# An antibody Fv against NusB: working through the interface

The starting design was an antibody Fv set against a largely helical face of N utilization substance protein B (NusB) from Lihuaxuella thermophila.

Target: MMSRRTARETAIQTLYQMEFHPEDNDAVIRERGAGLKGPDHTFFLQLVEGVKNHTALIDSVIGRFLKAGWSVERLSSVDRAILRLSVSCSL

Starting Fv: VH: EVKLQESGPSLVKPSQTLSLTCSVTGDSNTKTNWSWIRQFPGNRLEYMGFVLYMGRAYYNPSLKSRISITRDTSKNQYYLDLNSVTTEDTAVYYCANGARSYWGQGTTVTVSS VL: DIELTQSPATLSVTPGNSVSISCRASQSDSKSFPPPDYFWYQQKSHESPRLLIKYGKIRGSGIPSRFSGSGSGTDFTLSINSVETEDLAVYFCQQQYGSIFTFGGGTKLEIK

Structure prediction before any mutation:
């Protein structure tokens, strides 16, 4: 059984990859999560679907904490994925 | 049906900037990425870069100092600027959606004095 | 820079037979994030490329089942079962590694 850390790392990788394939989010989630088993896969889906289903709210929260002159769109895709997951888990 | 059409000059002189437009018509997903790809004589393909639906662009490192990809979502148009061209930039230029399931027909650009 | 080696450069096949085209990625760093994805394209004469396979193994929309993709790590394969005369084309693999997309050199499939 893989750790929750592995499921969280896989979720960040998946959220990152989803930005490059916006038409194929379900396929990306399925393919990237395929190696997770049982409760780790369930946790992974909760993380990714939580961000996917609430992206606009999450991004608005991120935007309130960025420095002046910065927006969510200016973040690197890696930083955006990390912040989206972190904010989603705090809501 | 989504349709993509490249437009711009077919002949550009060395050292100039090549500027191309990709016009998108039909039902399109505004939450998609838009790519520029070129094909050299001899069929080699090169992925030039893309712009995310939120506006951030990513470029092939070999072109990074010369390339700009931008968009105007109100016109459904996507732009390629390639600075300081040489004869090595002679190619067919394509635009494509992020899934690369729709491609323009391509536009041939020759760089020659 | 990722190099993508595609082989063979040219294939000649009798209709009804099966072929495989190989794509191998050079390794620039063993700590890739995220792991790369692979795509396959078909390009017929005087046409734009057509997406065949995405994410290594998923057929694109409208792609006949005789096309399939497989592989893992740095080695990926496009298989065409029971080749048809309409399959005459150049085939390209493509790797996505983060924001970097790289094409293979192409394989010309000739029908005999």
């Amino acid at each position: 059984m893989m750790s929750r850390r592995t499921a969280r790392e896989t979720a960040i990788q998946t959220l990152y990859q989803m930005e490059f394939h916006p038409e194929d989010n379900d396929a990306v989630i399925r393919e990237r999560g395929a190696g997770l088993k049982g409760p780790d896969h369930t946790f992974f889906l909760q993380l990714v679907e939580g961000v996917k289903n609430h992206t606009a709210l999450i991004d608005s929260v991120i935007g309130r904490f960025l420095k002046a002159g910065w927006s969510v769109e200016r973040l690197s895709s890696v930083d955006r994925a990390i912040l989206r997951l972190s904010v989603s888990c705090s809501l | 049906e989504v349709k993509l059409q490249e437009s711009g000059p077919s002949l550009v002189k060395p050292s100039q900037t090549l500027s191309l437009t990709c016009s998108v018509t039909g039902d399109s997903n505004t939450k998609t990425n838009w790519s520029w790809i070129r094909q050299f004589p001899g069929n080699r393909l090169e992925y030039m870069g893309f712009v995310l639906y939120m506006g951030r662009a990513y470029y092939n490192p070999s072109l990074k100092s010369r390339i700009s990809i931008t968009r105007d979502t109100s016109k459904n148009q996507y732009y390629l600027d390639l600075n300081s061209v040489t004869t090595e930039d002679t190619a067919v230029y394509y635009c494509a959606n992020g899934a690369r399931s729709y491609w323009g027909q391509g536009t041939t650009v020759t760089v020659s004095s | 820079d990722i190099e993508l080696t595609q082989s063979p450069a040219t294939l000649s096949v009798t209709p009804g037979n099966s072929v495989s085209i190989s794509c191998r990625a050079s390794q620039s760093d063993s700590k890739s994030f995220p792991p790369p994805d692979y795509f396959w394209y078909q390009q017929k004469s005087h046409e734009s490329p057509r997406l065949l396979i995405k994410y290594g193994k998923i057929r694109g929309s409208g792609i006949p089942s005789r096309f399939s993709g497989s592989g893992s790590g740095t080695d990926f394969t496009l298989s065409i079962n029971s080749v048809e005369t309409e399959d005459l084309a150049v085939y390209f693999c493509q790797q996505q590694y983060g924001s970097i997309f790289t094409f293979g050199g192409g394989t010309k499939l000739e029908i005999k």

Binder residues carry HC or LC for heavy or light chain, and unprefixed residues are the target's. Numbering is sequential along each chain.

The LC lay along the Q13 to H21 stretch and formed salt bridges with D24, E31 and R32. The HC covered E19 to E23 and reached across to E73 through R80. All structures and binding changes here were computed, and none was confirmed by measurement.

## The LC loops around Y16, Q17 and H21

The first candidate, LC F33M + LC F39Y, was predicted to be a far worse binder than the start. LC M33 traded the phenylalanine's packing on I12, Q13 and V78 for Y16. LC Y39 hydrogen-bonded to H21 instead of packing on it, and LC Q96 lost its bond to Q17. Either mutation could have been responsible.

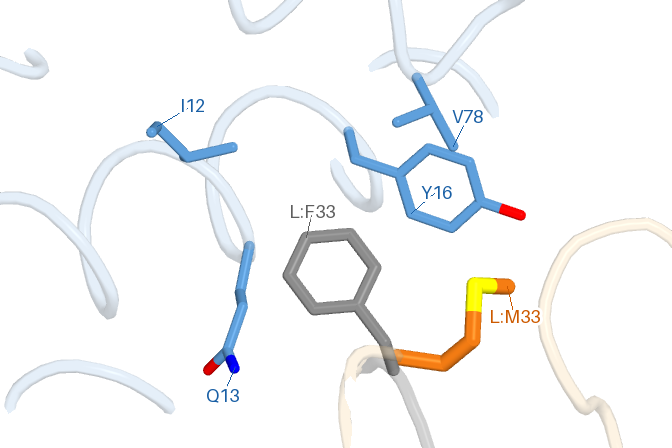
LC F33M beside target I12, Q13, Y16 and V78, with the old side chain gray, the new orange and the target blue. Only one of the repeated predictions is pictured each time, with dashes for its possible hydrogen bonds; the description keeps to bonds found in a majority of the models.

Predicted affinity following LC P34L turned out lower. Leucine kept the proline's contacts with Q13, Y16 and Q17 and added R32, but LC F39 lost H21 and LC Q96 lost Q17. The larger side chain may have displaced its neighbours.

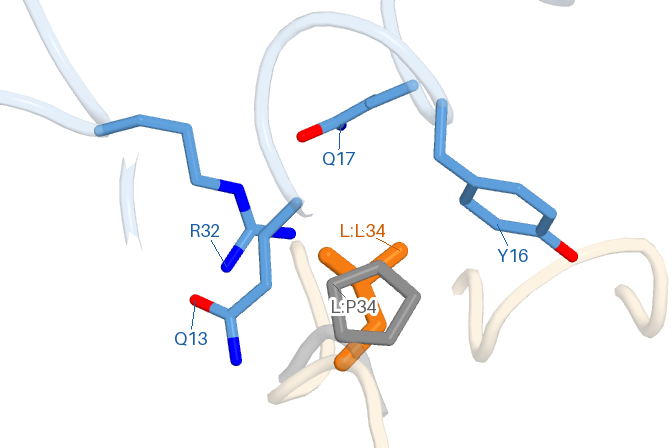
LC P34L with target Q13, Y16, Q17 and R32.

LC F33Y + LC Y55W was expected to bind less avidly than the incumbent, still the starting design. LC Y33 also abandoned I12, Q13 and V78 for Y16, perhaps because a hydroxyl suited that mostly nonpolar patch poorly. LC W55 kept the hydrogen bond to D24 but lost the one to H21, along with packing on D24 and A27.

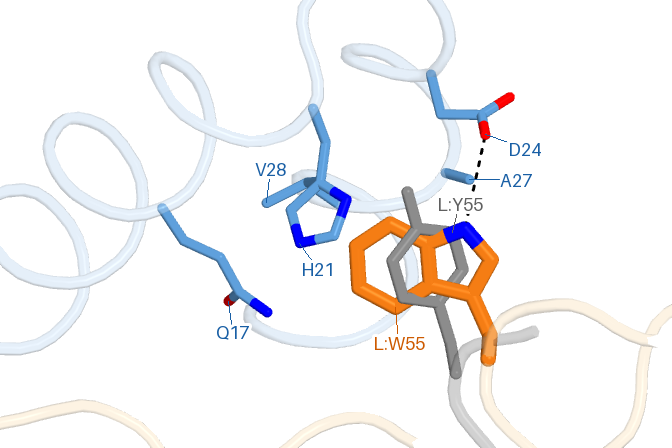
LC Y55W with target Q17, H21, D24, A27 and V28.

For LC Q96L, the predicted call was reduced binding. Glutamine had hydrogen-bonded to Q17 and H21, whereas leucine only packed on F20. LC D37 picked up a bond to H21, but that apparently did not replace the amide.

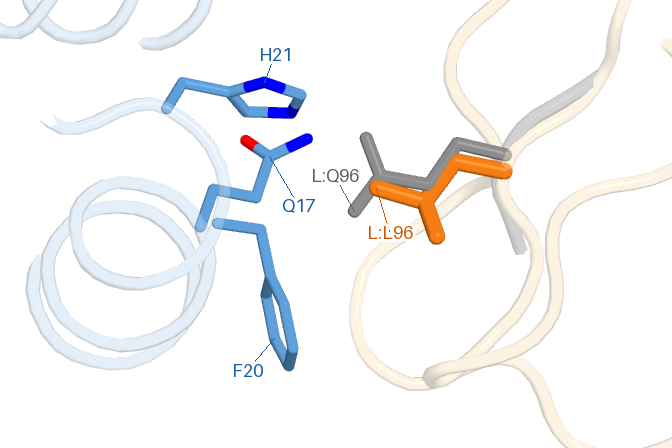
LC Q96L with target Q17, F20 and H21.

## Both chains around F20 and S77

HC K31R + LC S99G was modelled as about as good a binder as the incumbent, which stayed. Either basic side chain at HC 31 only grazed P22. Glycine gave up LC S99's packing on F20, and HC Y58 lost its bond to the S77 backbone, at little apparent cost.

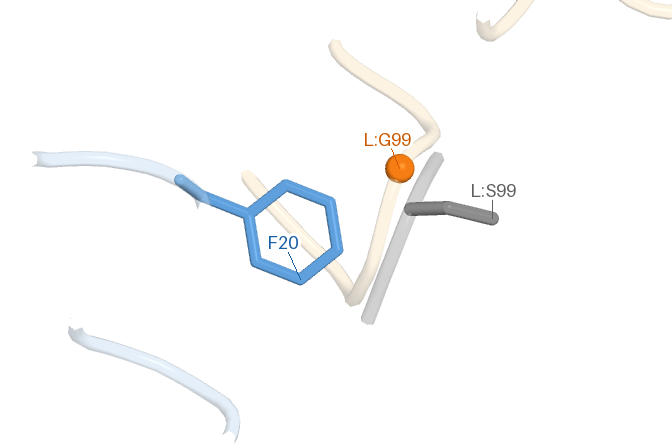
LC S99G beside target F20.

Computed affinity following HC L52V + LC F39Y came out far lower. HC L52 had only brushed E19, F20, S77 and R80, while LC F39 had packed on H21. No reliable placement emerged, so contacts could not explain the drop. LC F39Y had now featured in two large losses, though never alone.

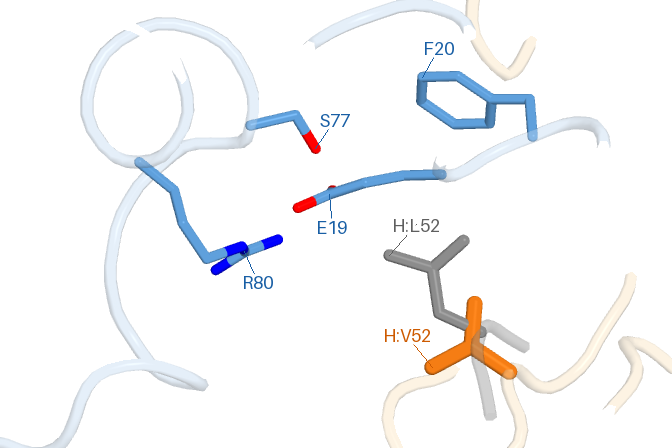
HC L52V with target E19, F20, S77 and R80.

The candidate with HC Y58H + LC Q96L was predicted to bind less avidly than the incumbent. Histidine still packed on F20 but lacked the tyrosine's hydrogen bonds to the side chain and backbone of S77. LC L96 again swapped polar contacts for packing and had already been unfavorable alone, leaving the histidine's share unclear.

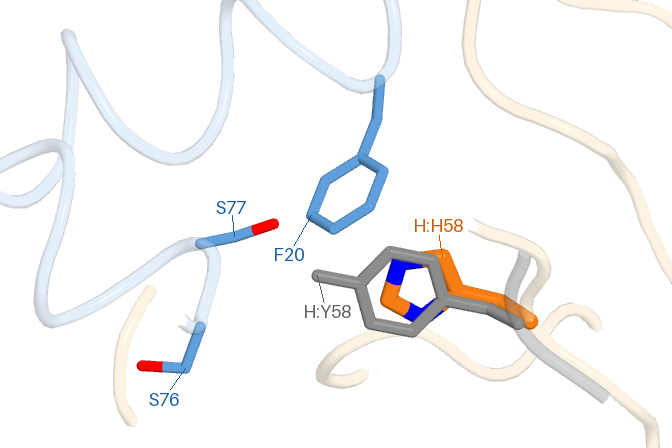
HC Y58H with target F20, S76 and S77.

With HC Y58F, the prediction was sharply reduced binding. Removing just the hydroxyl cost the S77 hydrogen bonds and the F20 packing. HC R56 also lost the R74 backbone and sat near the like-charged R80. The hydroxyl probably anchored this stretch of CDR-H2, though the histidine candidate, which retained F20 packing, had suffered less.

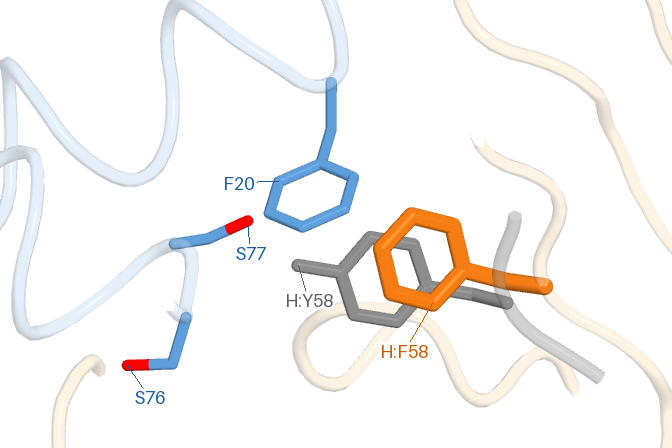
HC Y58F with target F20, S76 and S77.

## CDR-H1 and the LC loops, from Q13 to P22

HC N33Y + LC Q96F was a far worse binder than the incumbent in the models. HC N33 had bonded to the E19 backbone and packed on P22, and LC Q96 had bonded to Q17 and H21. The variant could not be positioned with confidence, so crowding by rings in place of amides remained a guess.

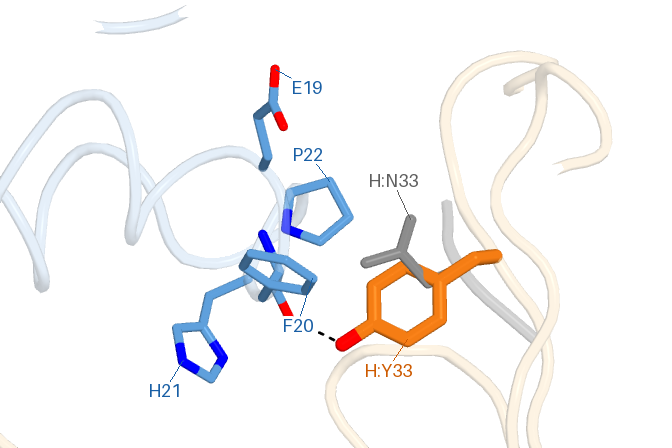
HC N33Y with target E19, F20, H21 and P22.

Predicted affinity after LC P34I was lower. Isoleucine kept Q13 and Y16 but lost Q17, and HC A99 lost its backbone bond to E23. As with leucine, a branched aliphatic side chain seemed to disturb contacts elsewhere.

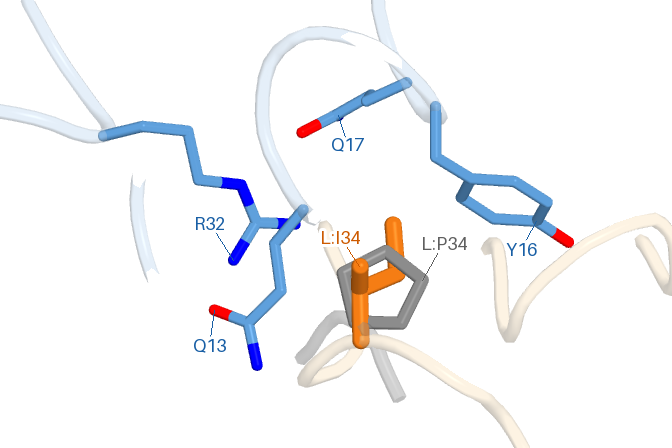
LC P34I with target Q13, Y16, Q17 and R32.

HC K31R + LC F39S was expected to bind less avidly than the incumbent. HC R31 again hardly reached P22, while serine left H21 without the ring's packing. The salt bridge from LC D37 to R32 and the bond from LC Q96 to Q17 also vanished. Since HC K31R had appeared in a neutral pair, the serine was the likelier cause.

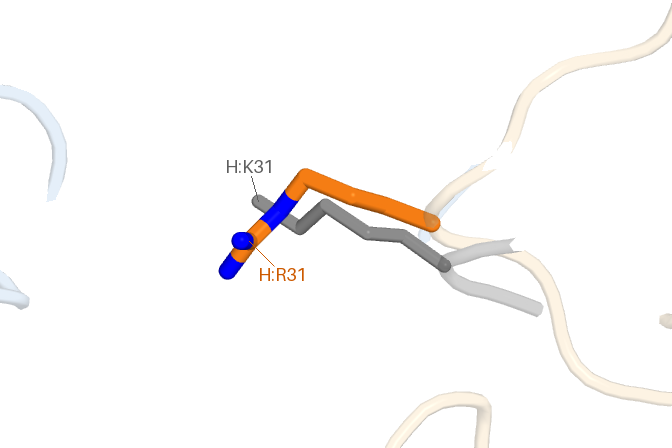
HC K31R, with no target residue near enough to draw.

## CDR-H3 at E23, and the flanks of F20

For HC A99S, the predicted call was enhanced binding, and it became the incumbent. Serine kept the alanine's backbone hydrogen bond to E23 and added packing against that residue. A small polar side chain plausibly fitted well beside the glutamate.

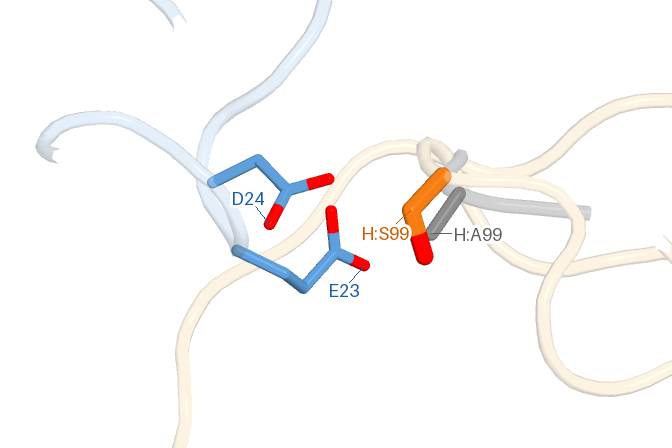
HC A99S with target E23 and D24.

HC F50N + LC P34H was predicted to be a better binder than that incumbent and replaced it. HC N50 largely let go of F20, and LC H34 kept Y16 but lost Q13. Meanwhile HC L52 packed on F20, HC N33 bonded to its backbone and HC Y53 packed on E19, although HC T32 and HC N97 lost E23. The gain may have come from this resettling, and neither mutation was isolated.

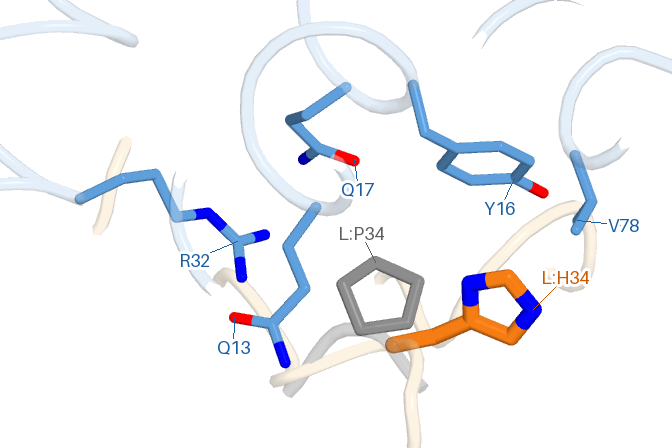
LC P34H with target Q13, Y16, Q17, R32 and V78.

## The CDR3 margins and the E9 to F20 helix

Computed affinity following HC R100M + LC Y97V turned out higher, and both were carried forward. HC R100 had only skimmed H21, while HC M100 and both residues at LC 97 made no consistent target contact. LC F33 gained packing on E9, and LC P35 lost its backbone bond to R32. The contacts offered no clear explanation.

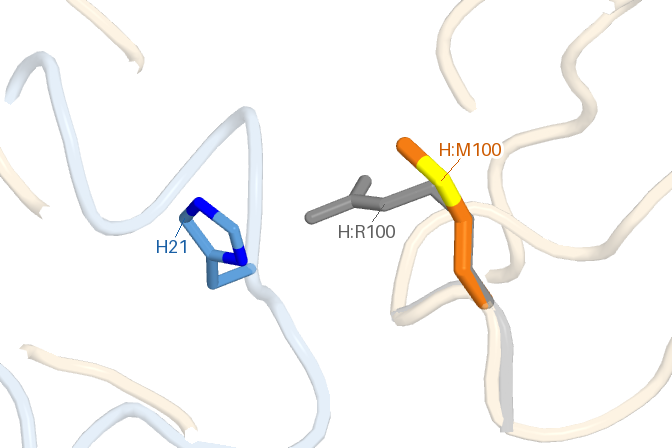
HC R100M near target H21.

HC N50R + LC F33H was predicted to bind less avidly than the incumbent. Arginine packed on F20 and bonded to its backbone, where asparagine had hardly touched. LC H33 kept the backbone bond to Q13 but lost packing on E9, I12 and Q13. That loss may have outweighed the new contacts, though the arginine could also have hurt.

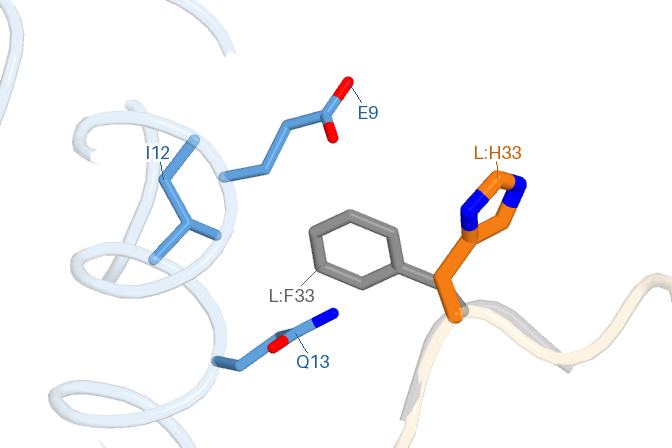
LC F33H with target E9, I12 and Q13.

## What this surface wants

The best design carried HC F50N + HC A99S + HC R100M + LC P34H + LC Y97V. It was predicted to bind far better than the start, with a confidently modelled interface.

Final Fv: VH: EVKLQESGPSLVKPSQTLSLTCSVTGDSNTKTNWSWIRQFPGNRLEYMGNVLYMGRAYYNPSLKSRISITRDTSKNQYYLDLNSVTTEDTAVYYCANGSMSYWGQGTTVTVSS VL: DIELTQSPATLSVTPGNSVSISCRASQSDSKSFHPPDYFWYQQKSHESPRLLIKYGKIRGSGIPSRFSGSGSGTDFTLSINSVETEDLAVYFCQQQVGSIFTFGGGTKLEIK

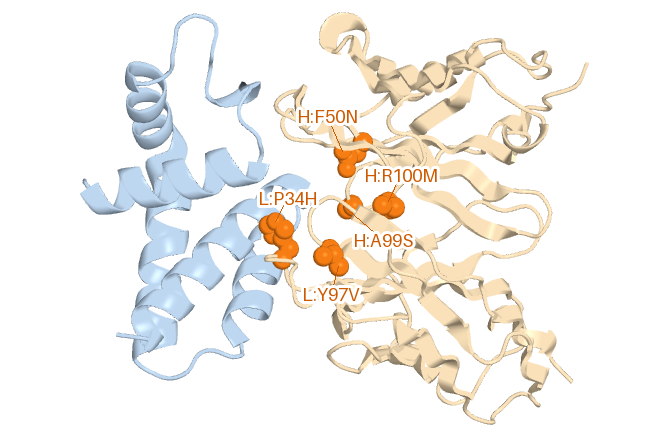
The final complex, with the target pale blue, the binder pale orange and side chains differing from the start as orange spheres.

The predictions favored precisely placed hydrogen bonds around a nonpolar center at F20. The clearest cases were tyrosine at HC 58 for S77 and glutamine at LC 96 for Q17 and H21. Serine at HC 99 helped on its own, although its E23 contact was absent from the final interface.

Evidence from paired mutations favored keeping phenylalanine at LC 33 against I12 and Q13 and at LC 39 against H21, tyrosine at LC 55 for H21 and D24, and asparagine at HC 33 for the E19 and F20 backbone. The salt bridges from LC D37 to R32, LC K54 to D24 and LC K57 to E31 remained in the final model, untested by mutation.

HC 50 and LC 34 accepted asparagine and histidine together. The models argued against branched aliphatics at LC 34, against replacing hydrogen-bonding side chains at HC 58 or LC 96 with hydrophobic ones, and against judging a mutation by its own new contacts alone.